Side-chain preferences of a minibinder against an RNA polymerase I specific initiation factor

A phenylalanine on a helix of the target, an RNA polymerase I specific initiation factor from Agaricomycetidae, meets a cluster of aromatic side chains from a 69-residue helical minibinder. All structures and outcomes described here are computational predictions, and none has been tested in the laboratory.

Target sequence: MMLRNQDDREHILQELIIQLIQSERHREALDELELYLPTFPYQNNPILHIYAGLISLYLAQPSAPNDAFNAALLRDAQFHFEHAQSVDPDNVVAQGFLNRIPALFNTQQTRQANEPDSEEEDINSMVLDDNPKRKRVRT

Starting binder: MRRRLKRELRRWFRRFARREERRLRRRGASRRSRRRVRSLLRLIEIFLEKWSSPMIEDFIDFFRELARQ

In silico complex, binder last:
Amino acid sequence: MMLRNQDDREHILQELIIQLIQSERHREALDELELYLPTFPYQNNPILHIYAGLISLYLAQPSAPNDAFNAALLRDAQFHFEHAQSVDPDNVVAQGFLNRIPALFNTQQTRQANEPDSEEEDINSMVLDDNPKRKRVRT
Amino acid sequence: MRRRLKRELRRWFRRFARREERRLRRRGASRRSRRRVRSLLRLIEIFLEKWSSPMIEDFIDFFRELARQ
């Protein structure tokens, strides 16, 4: 008895989505979420809205390092996180992603090459001190 | 390479996840609410392994900040 019918349906959808994502079927997972999310009782579950936002954000990633994020999918992610926040205003995950998505529209996140700014400053291994001085020339 | 960044991101995410689970227990959240949060944290962790480098760089500070709060 641990589940009532509504809880079961929400839980089953959550598990289906996780299984689809683990099988690399991301578009199918998003399509299933978008099919059910407008309907009761799924629309009142903030976690399912966050799932859709995360999958939209994953799909928005550029295929090549210098390409921009897909703007329509970024807006879809914003829409889903905003809905999660409207259902659960205290949800720090939805708020945190909403705060970061605008920067992704800037598209030039890959200008730093493939490495972050601390590129290699490395630490190499574990060193506590500073540094590595070993800068090597790469081809 | 990018593996270092993924490990850092995963570390900050796990600290955030542990804080969220504790917060729910302290507020007396229901078992249904705790299960929902745990499912969310599982999905995020799965996506941390799949995200590309540009997204990882953008989100390291995000999870670091969440974990500090």

This phenylalanine, target F97, faces binder helix 3 and the preceding loop. Binder helix 2 runs from the target's acidic E10 across a hydrophobic surface that includes I47, Y51, L54 and Y58. Each trial mutates the current lead, the best binder so far.

Trial 1 combines R32Q and L40N. Binder R32 forms a salt bridge with target E10, and L40 rests against target I47, I50 and V93. Relative to the starting design, the variant is predicted to bind worse and is set aside. The pose shifts, the bridge disappears and N40 retains only target I47, so lost charge, lost hydrophobic packing or both may be responsible.

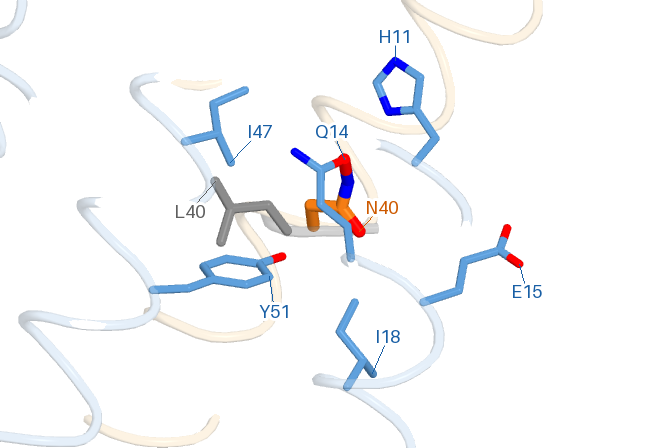
L40N near target I47 and Y51, with the old binder laid onto the new pose, the old side chain gray, the new orange and target residues blue. The close-ups each come from a single predicted structure, whose polar contacts are dashed; the text counts only contacts that most of the models share.

Trial 2 introduces L5I, which lacks a steady target partner, and F47L, where the ring touches target I21, L54, I55 and Y58. Under these mutations the interface is predicted to strengthen, and the variant becomes the current lead. L47 keeps all those partners except I55. Leucine may fit this hydrophobic surface more easily, although its effect cannot be separated from that of L5I.

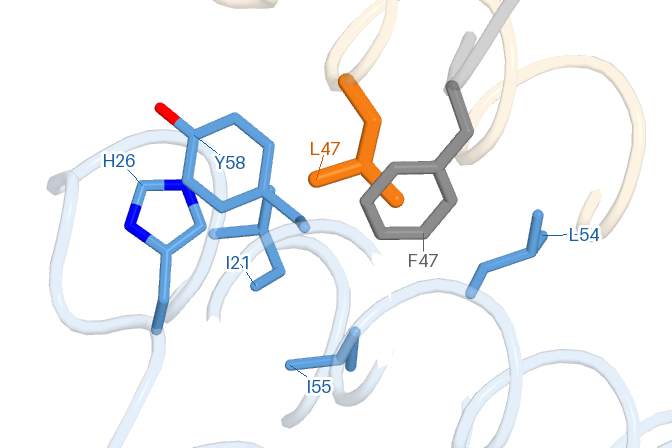
F47L among target I21, L54, I55 and Y58.

Trial 3 makes R32K, where the arginine now pairs with target D7. Compared with the current lead, it produces roughly equivalent predicted binding and is not kept. Lysine forms the same salt bridge, suggesting that either positive side chain serves.

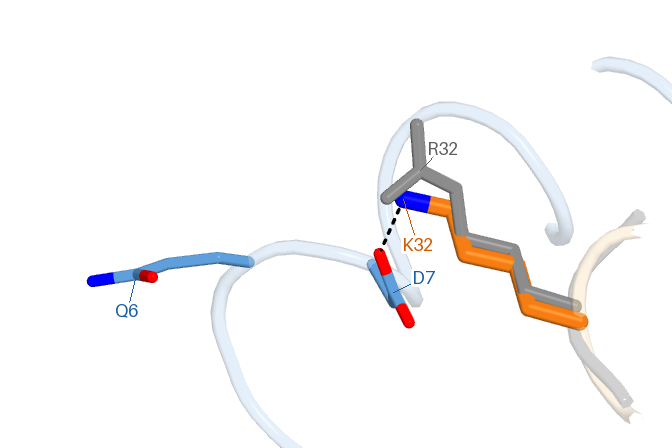
R32K beside target Q6 and D7.

Trial 4 tests W51M in the loop, where tryptophan contacts target L57, Y58 and Q61 and hydrogen-bonds to Q61. The modelled interaction loses a great deal of strength, so the lead stands. Methionine reaches L57 and Q61 but gives up Y58 and the hydrogen bond, plausibly because a flexible chain cannot replace a broad ring.

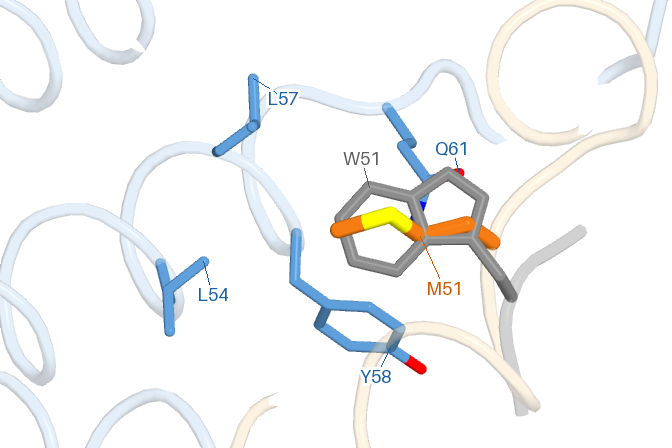
W51M near target L57, Y58 and Q61.

Trial 5, R35Q, replaces an arginine lying against target H11. The variant is expected to bind about as well as the current lead and is not adopted. Q35 has no persistent partner, which suggests that the histidine contact contributes little.

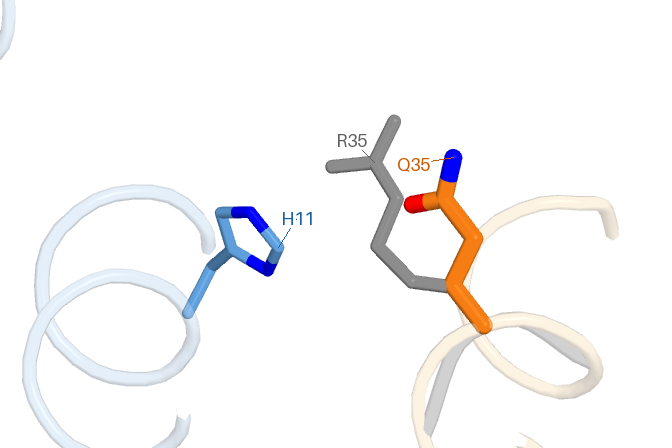
R35Q beside target H11.

Trial 6 joins R32W, at the salt bridge to target D7, with D58N, where aspartate only grazes target R100. The interface is expected to weaken, and neither mutation is retained. In a shifted pose, W32 makes only glancing contacts, while N58 bonds to the backbone of target R100 and touches L104. The lost bridge may matter, as may the withdrawal of binder W51 from target L57 and Y58.

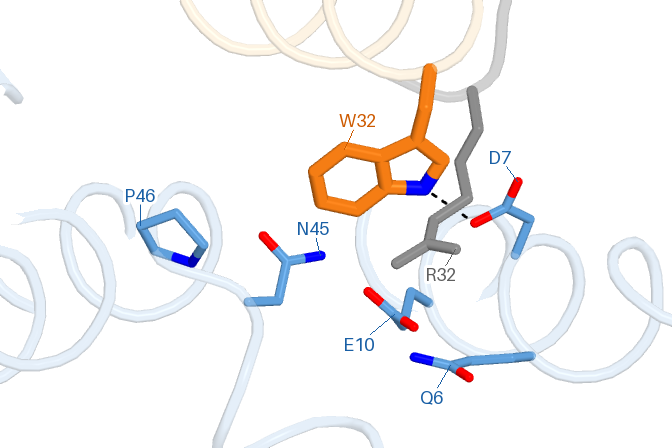
R32W near target D7, E10, N45 and P46.

Trial 7 pairs I44T with L66I. Binder I44 touches target L54 and V93, and L66 touches target V92. Together the mutations produce much looser predicted binding and are discarded. Both new side chains scarcely reach the target, and binder S53 loses its hydrogen bonds to target Q61. Thinner hydrophobic packing is a likely cause, though neither mutation is tested alone.

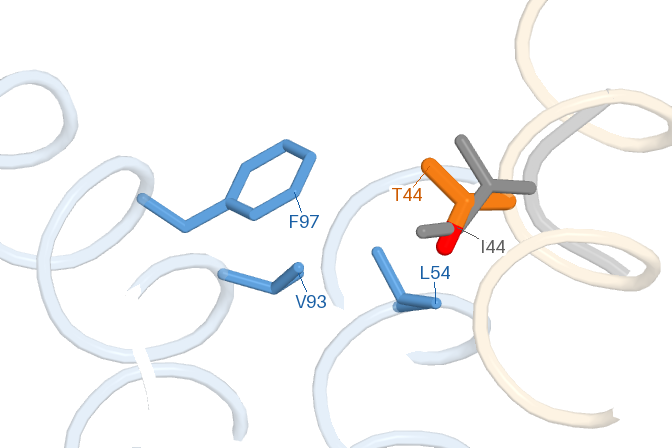
I44T near target L54, V93 and F97.

Trial 8 places R68Y at a position with no lasting target contact. The computed interaction keeps about the same strength, leaving the lead unchanged. Tyrosine also finds no stable partner, and a new salt bridge between binder E65 and target R100 brings no evident benefit.

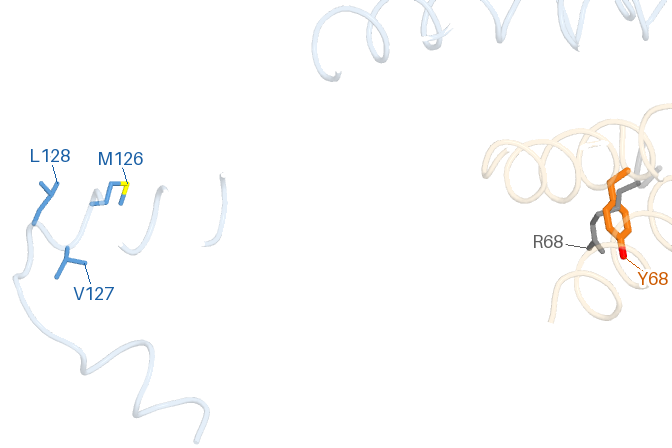
R68Y with target M126, V127 and L128.

Trial 9, W51F, changes the tryptophan that lies against target L57, Y58 and Q61. Relative to the current lead, this variant is predicted to bind better, and it takes over. Phenylalanine preserves that packing without the hydrogen bond to Q61. Taken with W51M, this suggests that an aromatic ring against Y58 matters more than the bond.

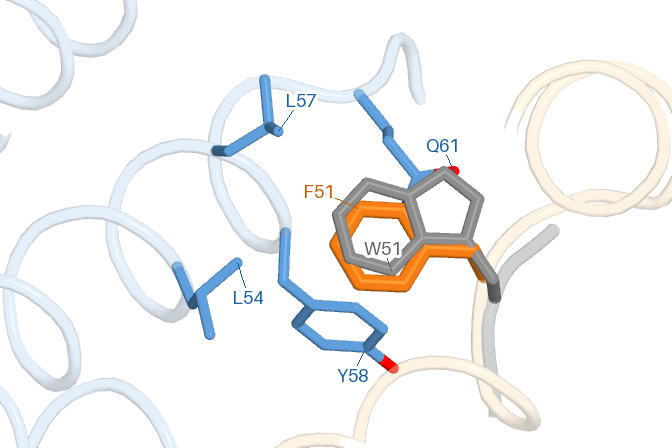
W51F near target L57, Y58 and Q61.

Trial 10 applies F59I to a ring that touches target F97. The interface is predicted to become much weaker, so F59 stays. Isoleucine makes no steady contact, probably because it is too short, and new packing by binder F63 against target F97 does not compensate.

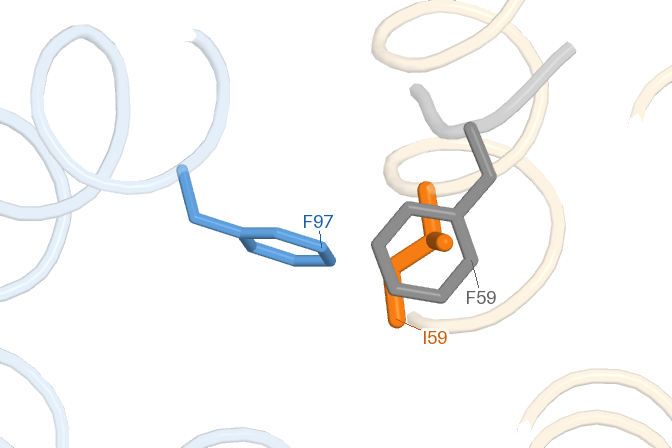
F59I beside target F97.

Trial 11 combines F16A and S39A. Binder F16, on helix 1, covers target V92 and V93, while S39 touches target Q14 and bonds through its backbone to Y51. The pair produces far looser modelled binding and is dropped. A39 retains the serine's contacts whereas A16 has no steady ones, making the missing ring the likelier, though unproven, cause.

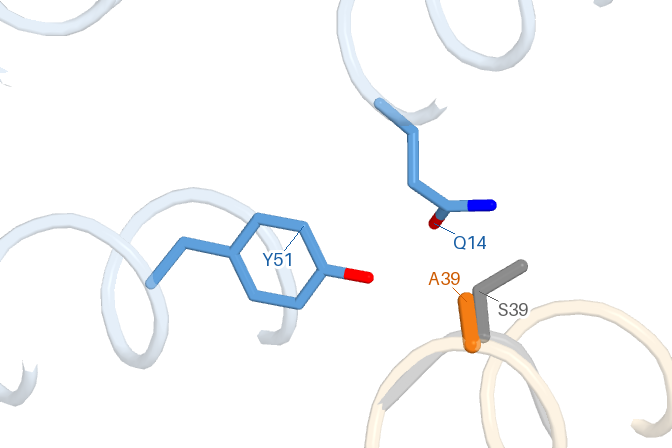
S39A beside target Q14 and Y51.

Trial 12 makes S39L, at the same serine, and F62I, where the ring meets target G96, F97 and R100. The predicted interaction gains strength, and this variant becomes the current lead. As the pose shifts, L39 keeps the serine's contacts and adds target I18, while I62 keeps the ring's partners. Added hydrophobic contact may explain the gain, but the credit belongs to the pair.

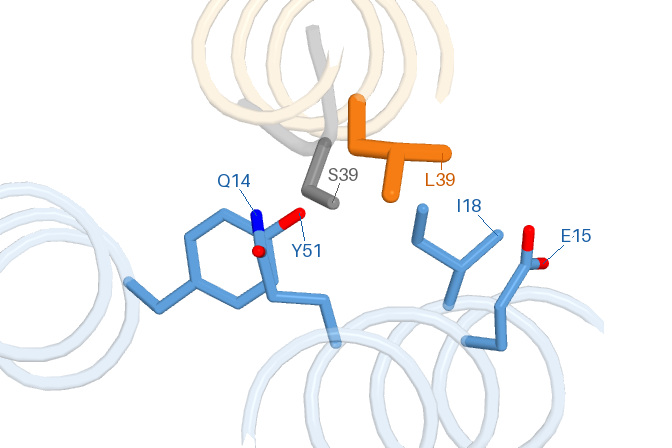
S39L among target Q14, I18 and Y51.

Trial 13 couples L40E with M55Q. Binder L40 sits against target I47, I50 and Y51, and M55 against target L57, F69 and L104. The variant is predicted to bind far worse than the current lead and is rejected. In the altered pose, E40 keeps target I47 and hydrogen-bonds to N91, while Q55 touches only target Q61. Polar groups presumably suit these nonpolar patches poorly.

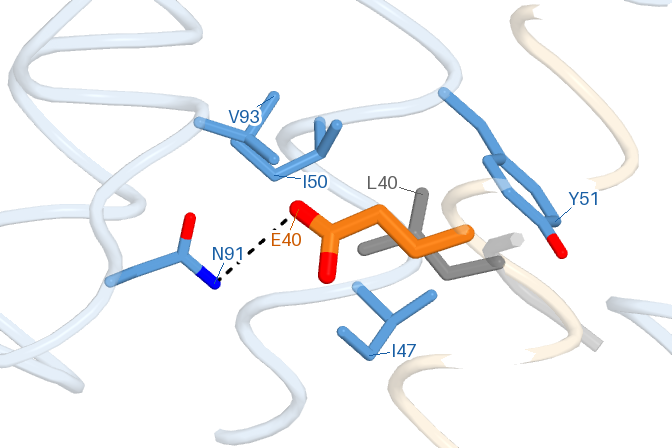
L40E near target I47, I50, Y51 and N91.

Trial 14 introduces M1S and D58M. Binder M1 brushes target E115 and D117, and D58 now forms a salt bridge with target R100. The interface is expected to weaken, and the lead is unchanged. S1 has no steady contact, and M58 lies against target F97, R100 and L104 in a shifted pose. This packing may not repay the lost charge pairing.

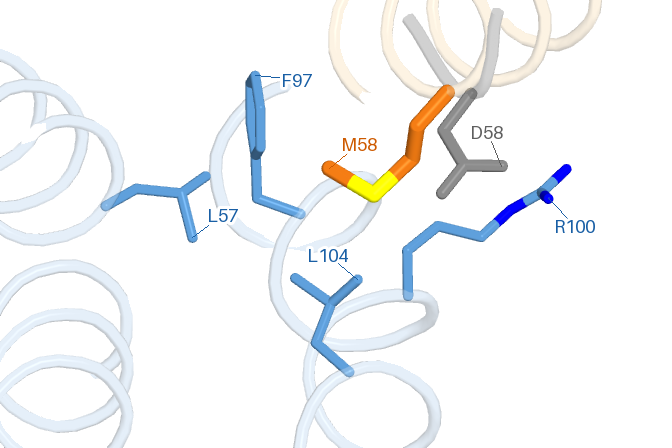
D58M near target F97, R100 and L104.

Trial 15 tests M55Q alone, at the methionine touching target L57, F69 and L104. It produces much looser predicted binding and is not carried forward. Q55 keeps F69 and L104 but loses L57, the pose moves, and binder D58 loses its salt bridge. The likely cost is placing an amide among hydrophobic residues. M55Q could thus account for trial 13, leaving the effect of L40E uncertain.

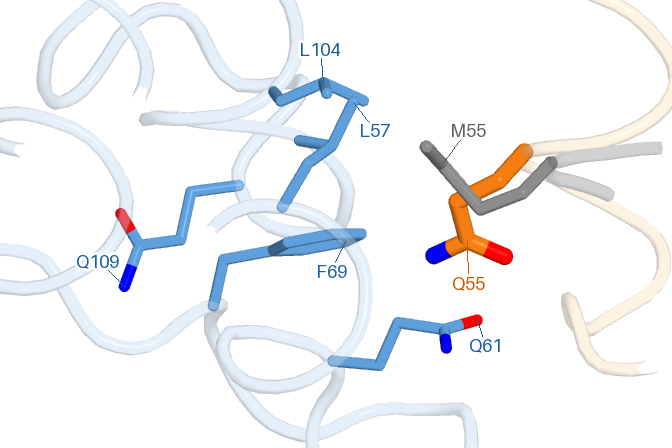
M55Q among target L57, F69 and L104.

Trial 16, S52A, alters a loop serine that hydrogen-bonds to target Q61 through both backbone and side chain. The modelled interaction loses strength against the current lead, so serine remains. Alanine keeps only the backbone bond, which points to a useful role for the hydroxyl.

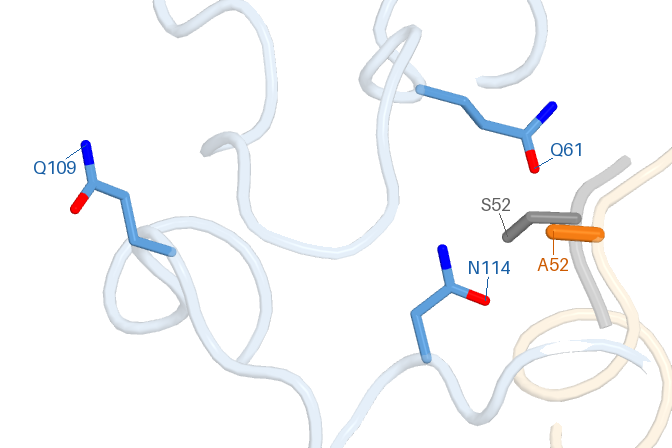
S52A near target Q61, Q109 and N114.

The best design is that of trial 12, carrying L5I, S39L, F47L, W51F and F62I. It is predicted to bind far better than the starting design, with a confidently modelled interface.

Final binder: MRRRIKRELRRWFRRFARREERRLRRRGASRRSRRRVRLLLRLIEILLEKFSSPMIEDFIDIFRELARQ

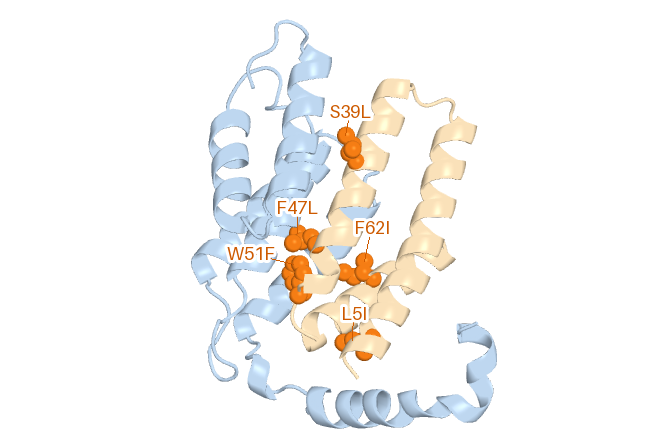
The final complex, with the target pale blue, the binder pale orange and side chains that differ from the start as orange spheres.

Against this target, the predictions favor a broad hydrophobic face with aromatic rings at particular binder positions: F51 against target L57 and Y58, F59 against target F97, and probably F16 against target V92 and V93. Methionine suits position 55, facing target L57, F69 and L104. Paired mutations support, less directly, leucine at binder positions 39, 40, 47 and 66 and isoleucine at 44 and 62.

Around this face, they favor serine at 52 for target Q61 and, more tentatively, a positive side chain at 32 for target D7 and E10 and a negative one at 58 for target R100. Positions 35 and 68 appear tolerant. The predictions argue against removing the rings at 51 and 59, putting polar groups on the hydrophobic patches, or trading salt bridges for extra bulk.